# Fitting a nanobody to a bacterial CpXC domain

The site on this bacterial CpXC domain-containing protein poses a problem of mixed chemistry. Glutamates and backbone polar groups lie among tyrosine, phenylalanine and isoleucine side chains, so a binder must cover greasy surface while compensating polar groups for the water they lose.

Target sequence: MPKMKCRCGDVLSYGEIPCPIEHLFISDTDFDKFVGKIEAENLYSTMKSFLKCPNCNRLWIFWNGFEEEPTEYIQAQ

Starting nanobody: QVQLVESGGGLVQAGGSLRLACIASGRVSDLSIMAWFRQAPGKEREFVAAIRLAKDRTYYGESVKGRFTISRDNAKNTVYLQMNRLKPEDTAVYFCAAERKGLPRSLKEEAFAFWGQGTQVTVSS

Both chains are numbered sequentially, without an antibody numbering scheme. All structures and outcomes here come from prediction, and no affinity is measured. Each candidate is compared with the baseline, the leading design at that point, and every substitution is in the nanobody.

## 1. Positions 59 and 107

Changing tyrosine 59 to leucine in CDR2 and leucine 107 to phenylalanine in CDR3 is predicted to be strongly deleterious. In the starting design, both residues rest against the target's Ile17, and Tyr59 also covers its Gly15. The candidate cannot be placed reliably. Moving the aromatic ring from one position to the other may spoil the fit around that isoleucine, although either change could be responsible.

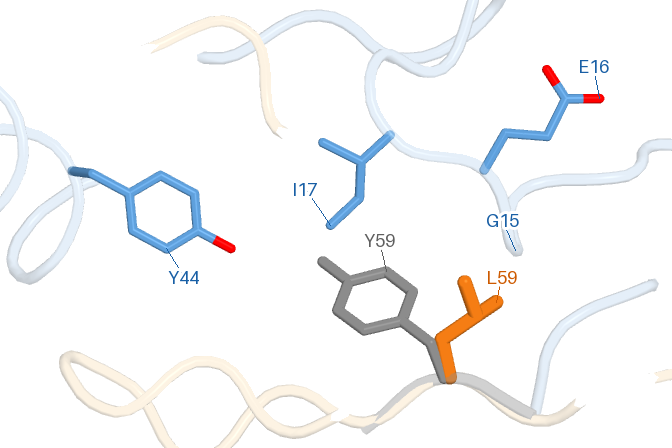
Tyrosine 59 to leucine, overlaid on the baseline pose near target Gly15 and Ile17, with the old side chain gray, the new one orange and target residues blue. Each close-up shows one of several predicted models, with close polar atoms joined by dashes; a bond that most other predictions lack is treated as absent in the text.

## 2. Positions 32, 105 and 107

With serine 32 to aspartate, arginine 105 to glycine and leucine 107 to glycine, computed binding goes down sharply. No dependable pose emerges. The glycines remove two side chains that lie against the target's Ile17. In CDR1, Ser32 touches the target's Glu41, so aspartate would probably bring like charges together.

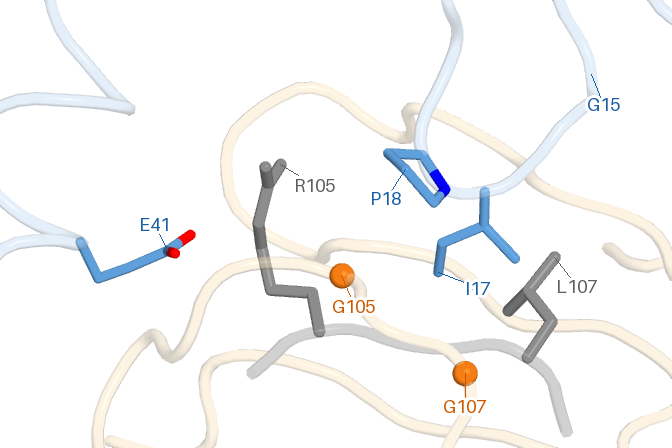
Arginine 105 and leucine 107 to glycine, with target Ile17 and Pro18.

## 3. Positions 55, 57 and 105

Lysine 55 to proline, arginine 57 to asparagine and arginine 105 to asparagine come out behind in the prediction. The binding mode becomes uncertain. In the baseline's CDR2, Lys55 lies along the target's Tyr44 and Ser45 and hydrogen-bonds to its Met47 backbone. Arg57 forms a salt bridge with target Glu22, bonds to the Tyr14 backbone and touches Phe66. The shorter, uncharged replacements probably cannot reach these partners.

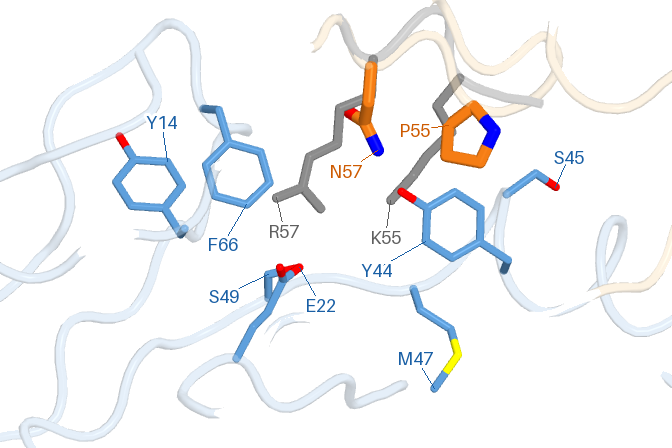
Lysine 55 to proline and arginine 57 to asparagine, overlaid on the baseline pose near target Glu22, Tyr44 and Met47.

## 4. Positions 52, 54 and 59

Three CDR2 substitutions, arginine 52 to alanine, alanine 54 to phenylalanine and tyrosine 59 to arginine, are far inferior by the score. The model finds no convincing arrangement. Alanine cannot replace Arg52's salt bridge to the target's Glu41 or its contact with target Tyr44. Ala54 already touches the target's Tyr44 and Ser45, so a ring may crowd that helix.

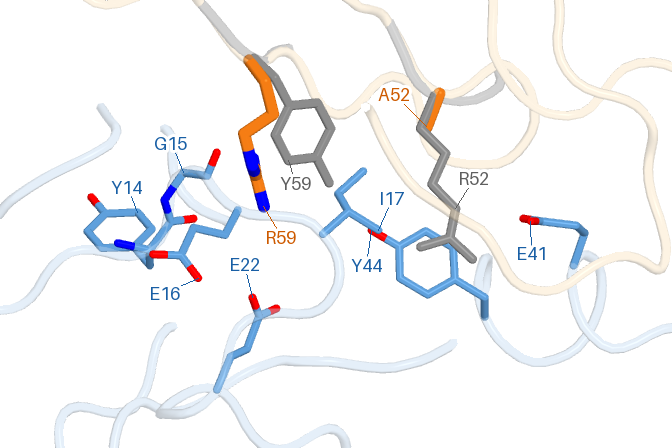
Arginine 52 to alanine and tyrosine 59 to arginine, overlaid on the baseline pose near target Ile17, Glu41 and Tyr44.

## 5. Positions 54, 57 and 59

Computed binding falls steeply with alanine 54 to arginine, arginine 57 to tyrosine and tyrosine 59 to threonine. The complex is too uncertain to read new contacts from. Plausible costs are bulk against the target's helix, loss of the charge facing its Glu22, and less cover for its Ile17.

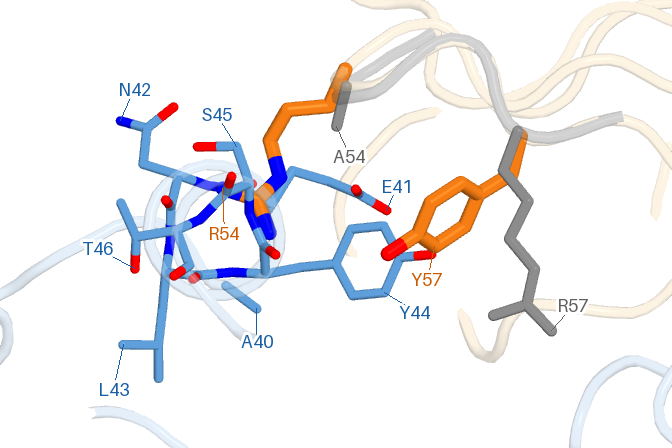
Alanine 54 to arginine and arginine 57 to tyrosine, overlaid on the baseline pose near target Tyr44 and Ser45.

## 6. Positions 55, 58 and 107

Lysine 55 to arginine, threonine 58 to leucine and leucine 107 to isoleucine are together predicted to be beneficial. Arg55 keeps the lysine's contacts, extends to the target's Lys48 and Phe66, and hydrogen-bonds to its Ser49. The broad, flat guanidinium group suits a patch that is both polar and aromatic.

Leu58 grazes the target's Pro2 and Gly15, while Ile107 stays on its Ile17. Elsewhere, binder Arg57 gains contact with target Tyr14, binder Tyr60 meets target Pro2, and binder Lys65 no longer sits close to the like-charged target Lys3. The credit cannot be divided, and all three substitutions enter the baseline.

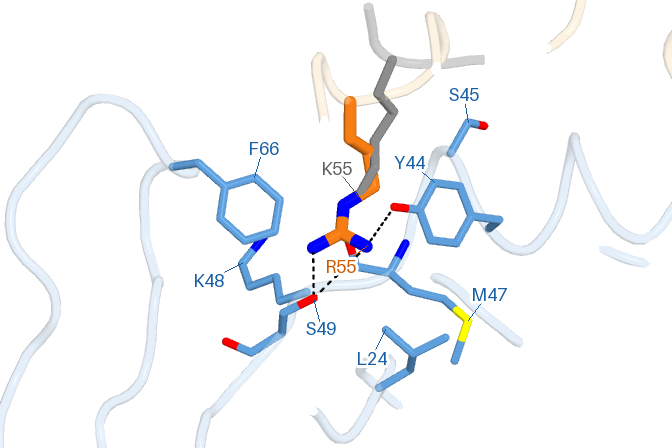
Lysine 55 to arginine, with target Tyr44, Met47, Lys48, Ser49 and Phe66.

## 7. Positions 52 and 102

The candidate with arginine 52 to valine and glycine 102 to asparagine comes out far behind in the prediction. Its placement is unreliable. Valine offers no charge to the target's Glu41, a likely cost. Gly102 only brushes the target's Glu39, but replacing a glycine could also strain CDR3.

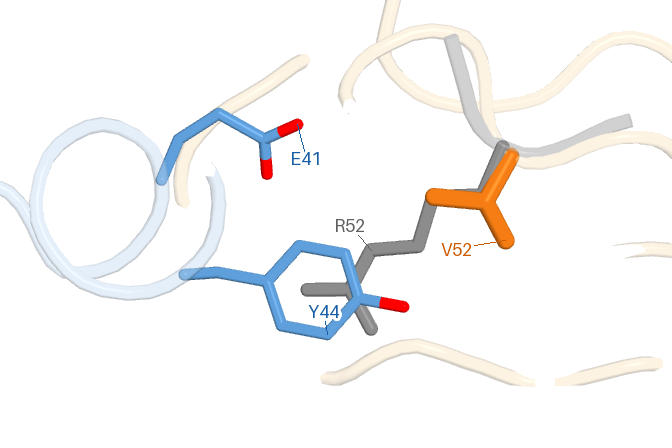
Arginine 52 to valine, with target Glu41 and Tyr44.

## 8. Positions 101 and 105

With lysine 101 to arginine and arginine 105 to lysine, both in CDR3, computed binding goes up. The baseline's Lys101 only skims the target's Glu41. Arg101 lies against target Glu39 and Glu41, forms a salt bridge with Glu39 and hydrogen-bonds to Asn42. Lys105 keeps the contact with target Ile17. The contacts point to Arg101, whose tip can engage several acceptors at once, though it is not tested alone. Both substitutions are carried forward.

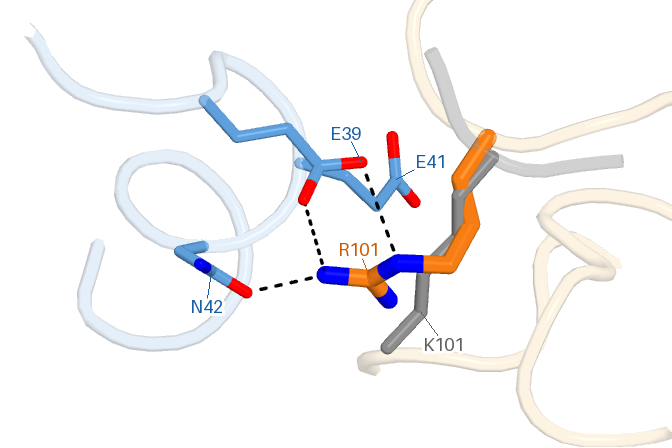
Lysine 101 to arginine, with target Glu39, Glu41 and Asn42.

## 9. Positions 55, 101 and 105

Arginine 55 to lysine, arginine 101 to lysine and lysine 105 to arginine restore three starting residues and are predicted to be strongly deleterious. Lys55 still bonds to the target backbone but loses target Lys48, Ser49 and Phe66. Lys101 retains target Glu41, without the bonds to Glu39 and Asn42. Arg105 leaves target Ile17 and only grazes Leu24 and Tyr44, while binder Glu62 ends up near target Glu16.

Net charge is unchanged, which suggests that the reach and hydrogen-bonding geometry of each side chain matter.

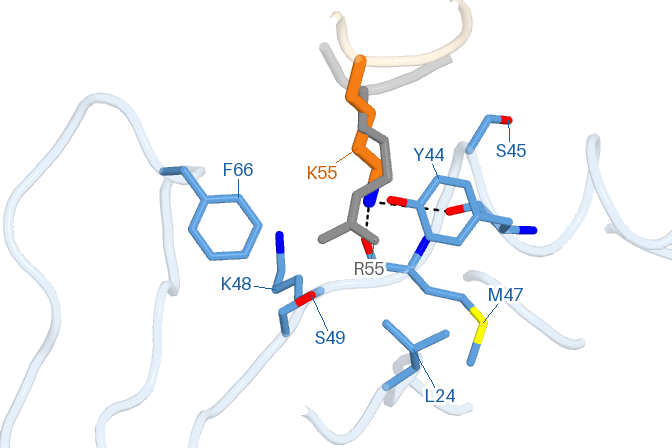
Arginine 55 to lysine, with target Tyr44, Met47, Ser49 and Phe66.

## 10. Position 31

Leucine 31 to isoleucine in CDR1 is superior by the score. Neither residue makes lasting contact with the target. Binder Arg101 even loses some packing against target Glu39, though their salt bridge remains, so the contacts do not explain the gain. The β-branched side chain might influence loop shape. Ile31 joins the baseline.

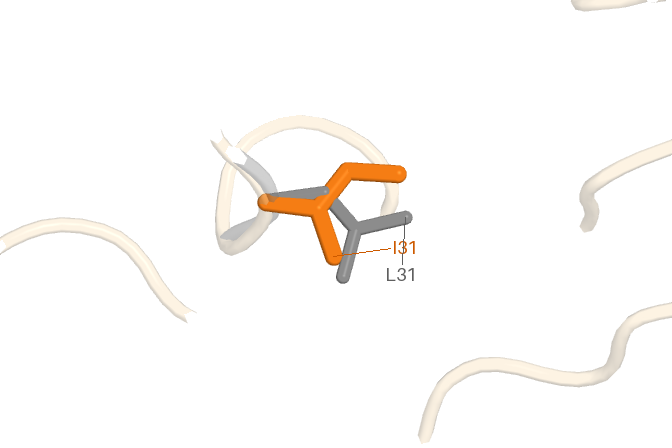
Leucine 31 to isoleucine, with no target residue near enough to show.

## 11. Positions 32, 52 and 57

Serine 32 to asparagine, arginine 52 to leucine and arginine 57 to glutamate send computed binding far down. No trustworthy complex results. Leu52 cannot pair with the target's Glu41, and Glu57 would face its Glu22 with the same charge. Exchanging attraction for repulsion is a likely cause, which leaves the effect of Asn32 unknown.

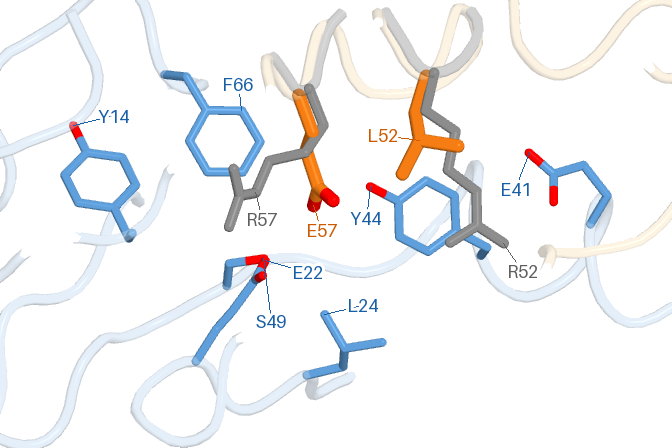
Arginine 52 to leucine and arginine 57 to glutamate, overlaid on the baseline pose near target Glu22, Glu41 and Tyr44.

## 12. Positions 32 and 101

Serine 32 to tryptophan with arginine 101 to serine is much inferior by the score. Trp32 touches the target's Glu41, as serine does, and finds no new partner. Ser101 gives up the arginine's hold on target Glu39, Glu41 and Asn42, presumably because it is too short. Binder Arg55 also loses target Phe66, and binder Lys105 loses target Ile17, so the disturbance spreads across the interface.

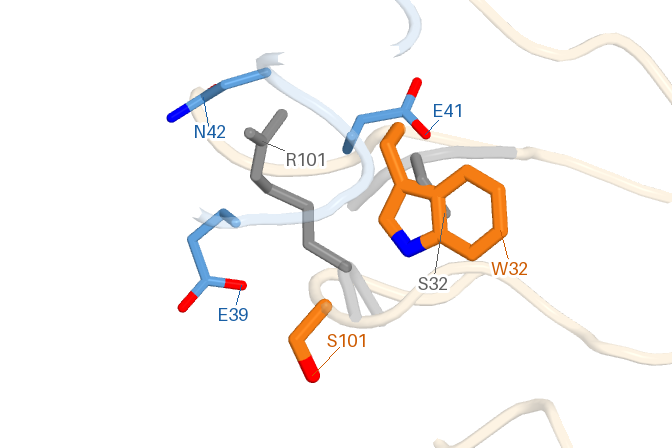
Serine 32 to tryptophan and arginine 101 to serine, with target Glu39, Glu41 and Asn42.

## 13. Position 58

Leucine 58 to alanine comes out behind in the prediction. Leu58 lightly touches the target's Pro2, Tyr14 and Gly15, and alanine keeps all but Tyr14. This single change shows that the position matters, but such faint contacts explain little. Leucine may supply useful bulk at the edge of the interface.

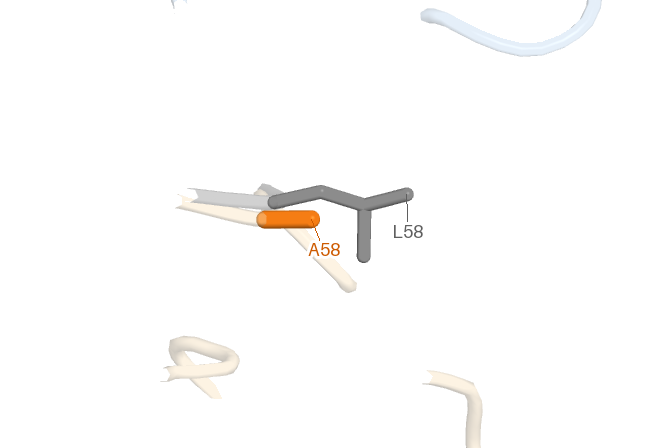
Close-up of leucine 58 to alanine, with no target residues drawn.

## 14. Positions 99, 109 and 112

Glutamate 99 to leucine, glutamate 109 to proline and phenylalanine 112 to tyrosine are predicted to be beneficial as a set. None of these CDR3 positions engages the target consistently, before or after, so any explanation is indirect. Removing two negative charges may suit an acidic site, and proline may stiffen the loop. All three pass into the baseline.

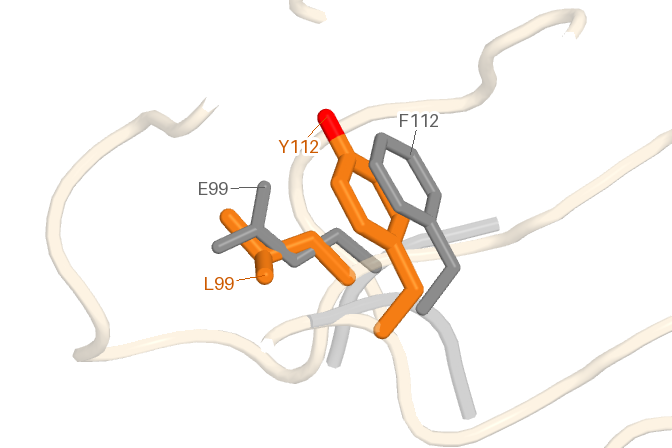
Glutamate 99 to leucine and phenylalanine 112 to tyrosine, with no target residue close enough to appear.

## 15. Position 58

For leucine 58 to proline, computed binding goes down. Like alanine, proline still brushes the target's Pro2 and Gly15 but misses its Tyr14. Both results fit a preference for leucine's longer side chain, and proline may also distort the binder's backbone here.

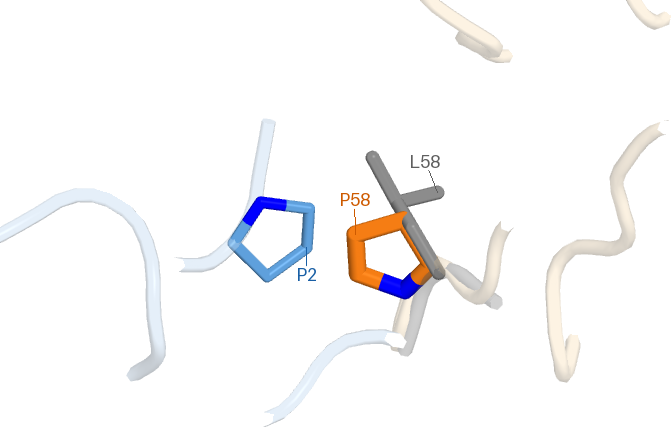
Leucine 58 to proline, with target Pro2.

## 16. Positions 55, 57 and 101

Arginine 55 to proline, arginine 57 to leucine and arginine 101 to asparagine land far behind in the prediction. The model cannot settle on a pose. These replacements remove the charges paired with the target's Glu22 and Glu39, along with the side chain that bonds to its Tyr44, Met47 and Ser49. Too little polar anchoring probably remains.

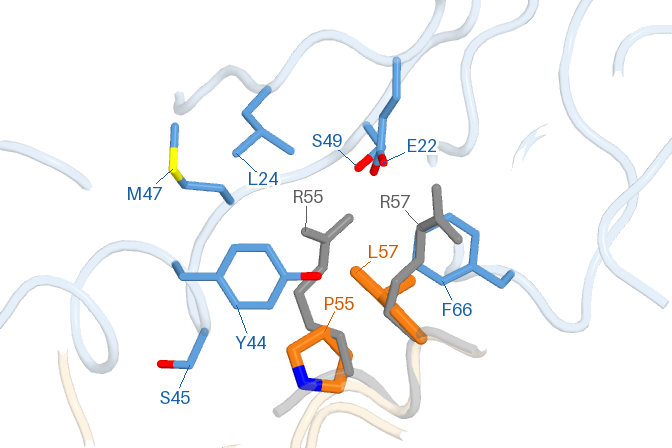
Arginine 55 to proline and arginine 57 to leucine, overlaid on the baseline pose near target Glu22, Tyr44 and Ser49.

## 17. Positions 32, 52 and 59

The combination of serine 32 to proline, arginine 52 to proline and tyrosine 59 to arginine is predicted to be highly deleterious. Its orientation on the target is unresolved. The prolines replace two residues that touch the target's Glu41, eliminating a salt bridge, and may bend both loops. Arg59 would put a charge where a ring covers the target's Gly15 and Ile17.

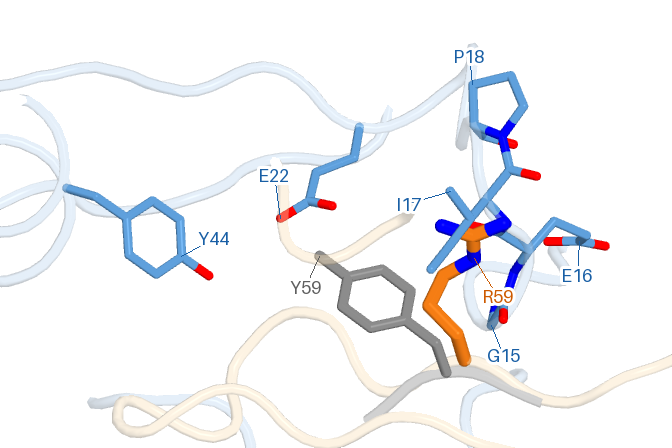
Tyrosine 59 to arginine, overlaid on the baseline pose near target Gly15, Glu16 and Ile17.

## What the predictions favor

The best design overall is candidate 14, which includes the substitutions from candidates 6, 8 and 10. It is predicted to bind far better than the start, with a confidently modelled interface.

Final sequence: QVQLVESGGGLVQAGGSLRLACIASGRVSDISIMAWFRQAPGKEREFVAAIRLARDRLYYGESVKGRFTISRDNAKNTVYLQMNRLKPEDTAVYFCAALRRGLPKSIKPEAYAFWGQGTQVTVSS

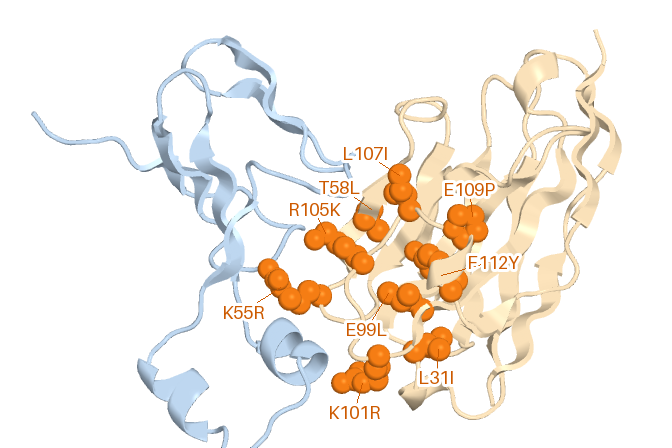
The final complex, with the target pale blue, the binder pale orange and the side chains that differ from the start as orange spheres.

The predictions favor arginines at four binder positions. Arg52, Arg57 and Arg101 pair with the target's Glu41, Glu22 and Glu39 respectively, while Arg55 spans its Tyr44, Met47, Ser49 and Phe66. Lysine appears to be an incomplete substitute at 55 and 101.

The target's Ile17 calls for nonpolar cover, supplied by binder Phe47, Tyr59, Ile107 and, presumably through its aliphatic stem, Lys105. Small residues at binder positions 32 and 54 fit against the target's helix. The framework also takes part: binder Tyr60 bonds backbone to backbone with target Gly15, and binder Lys65 engages target Ser13 and Glu16. At the margins, the predictions prefer Ile31 and Leu58 in the binder, each supported by single substitutions, and Leu99, Pro109 and Tyr112 as a group.

The changes to avoid are shortening or neutralizing the four arginines, placing acids opposite the target's glutamates, adding bulk at 32 or 54, and stripping the cover from target Ile17. These warnings come from combined substitutions, so the predicted cost of each one alone remains uncertain.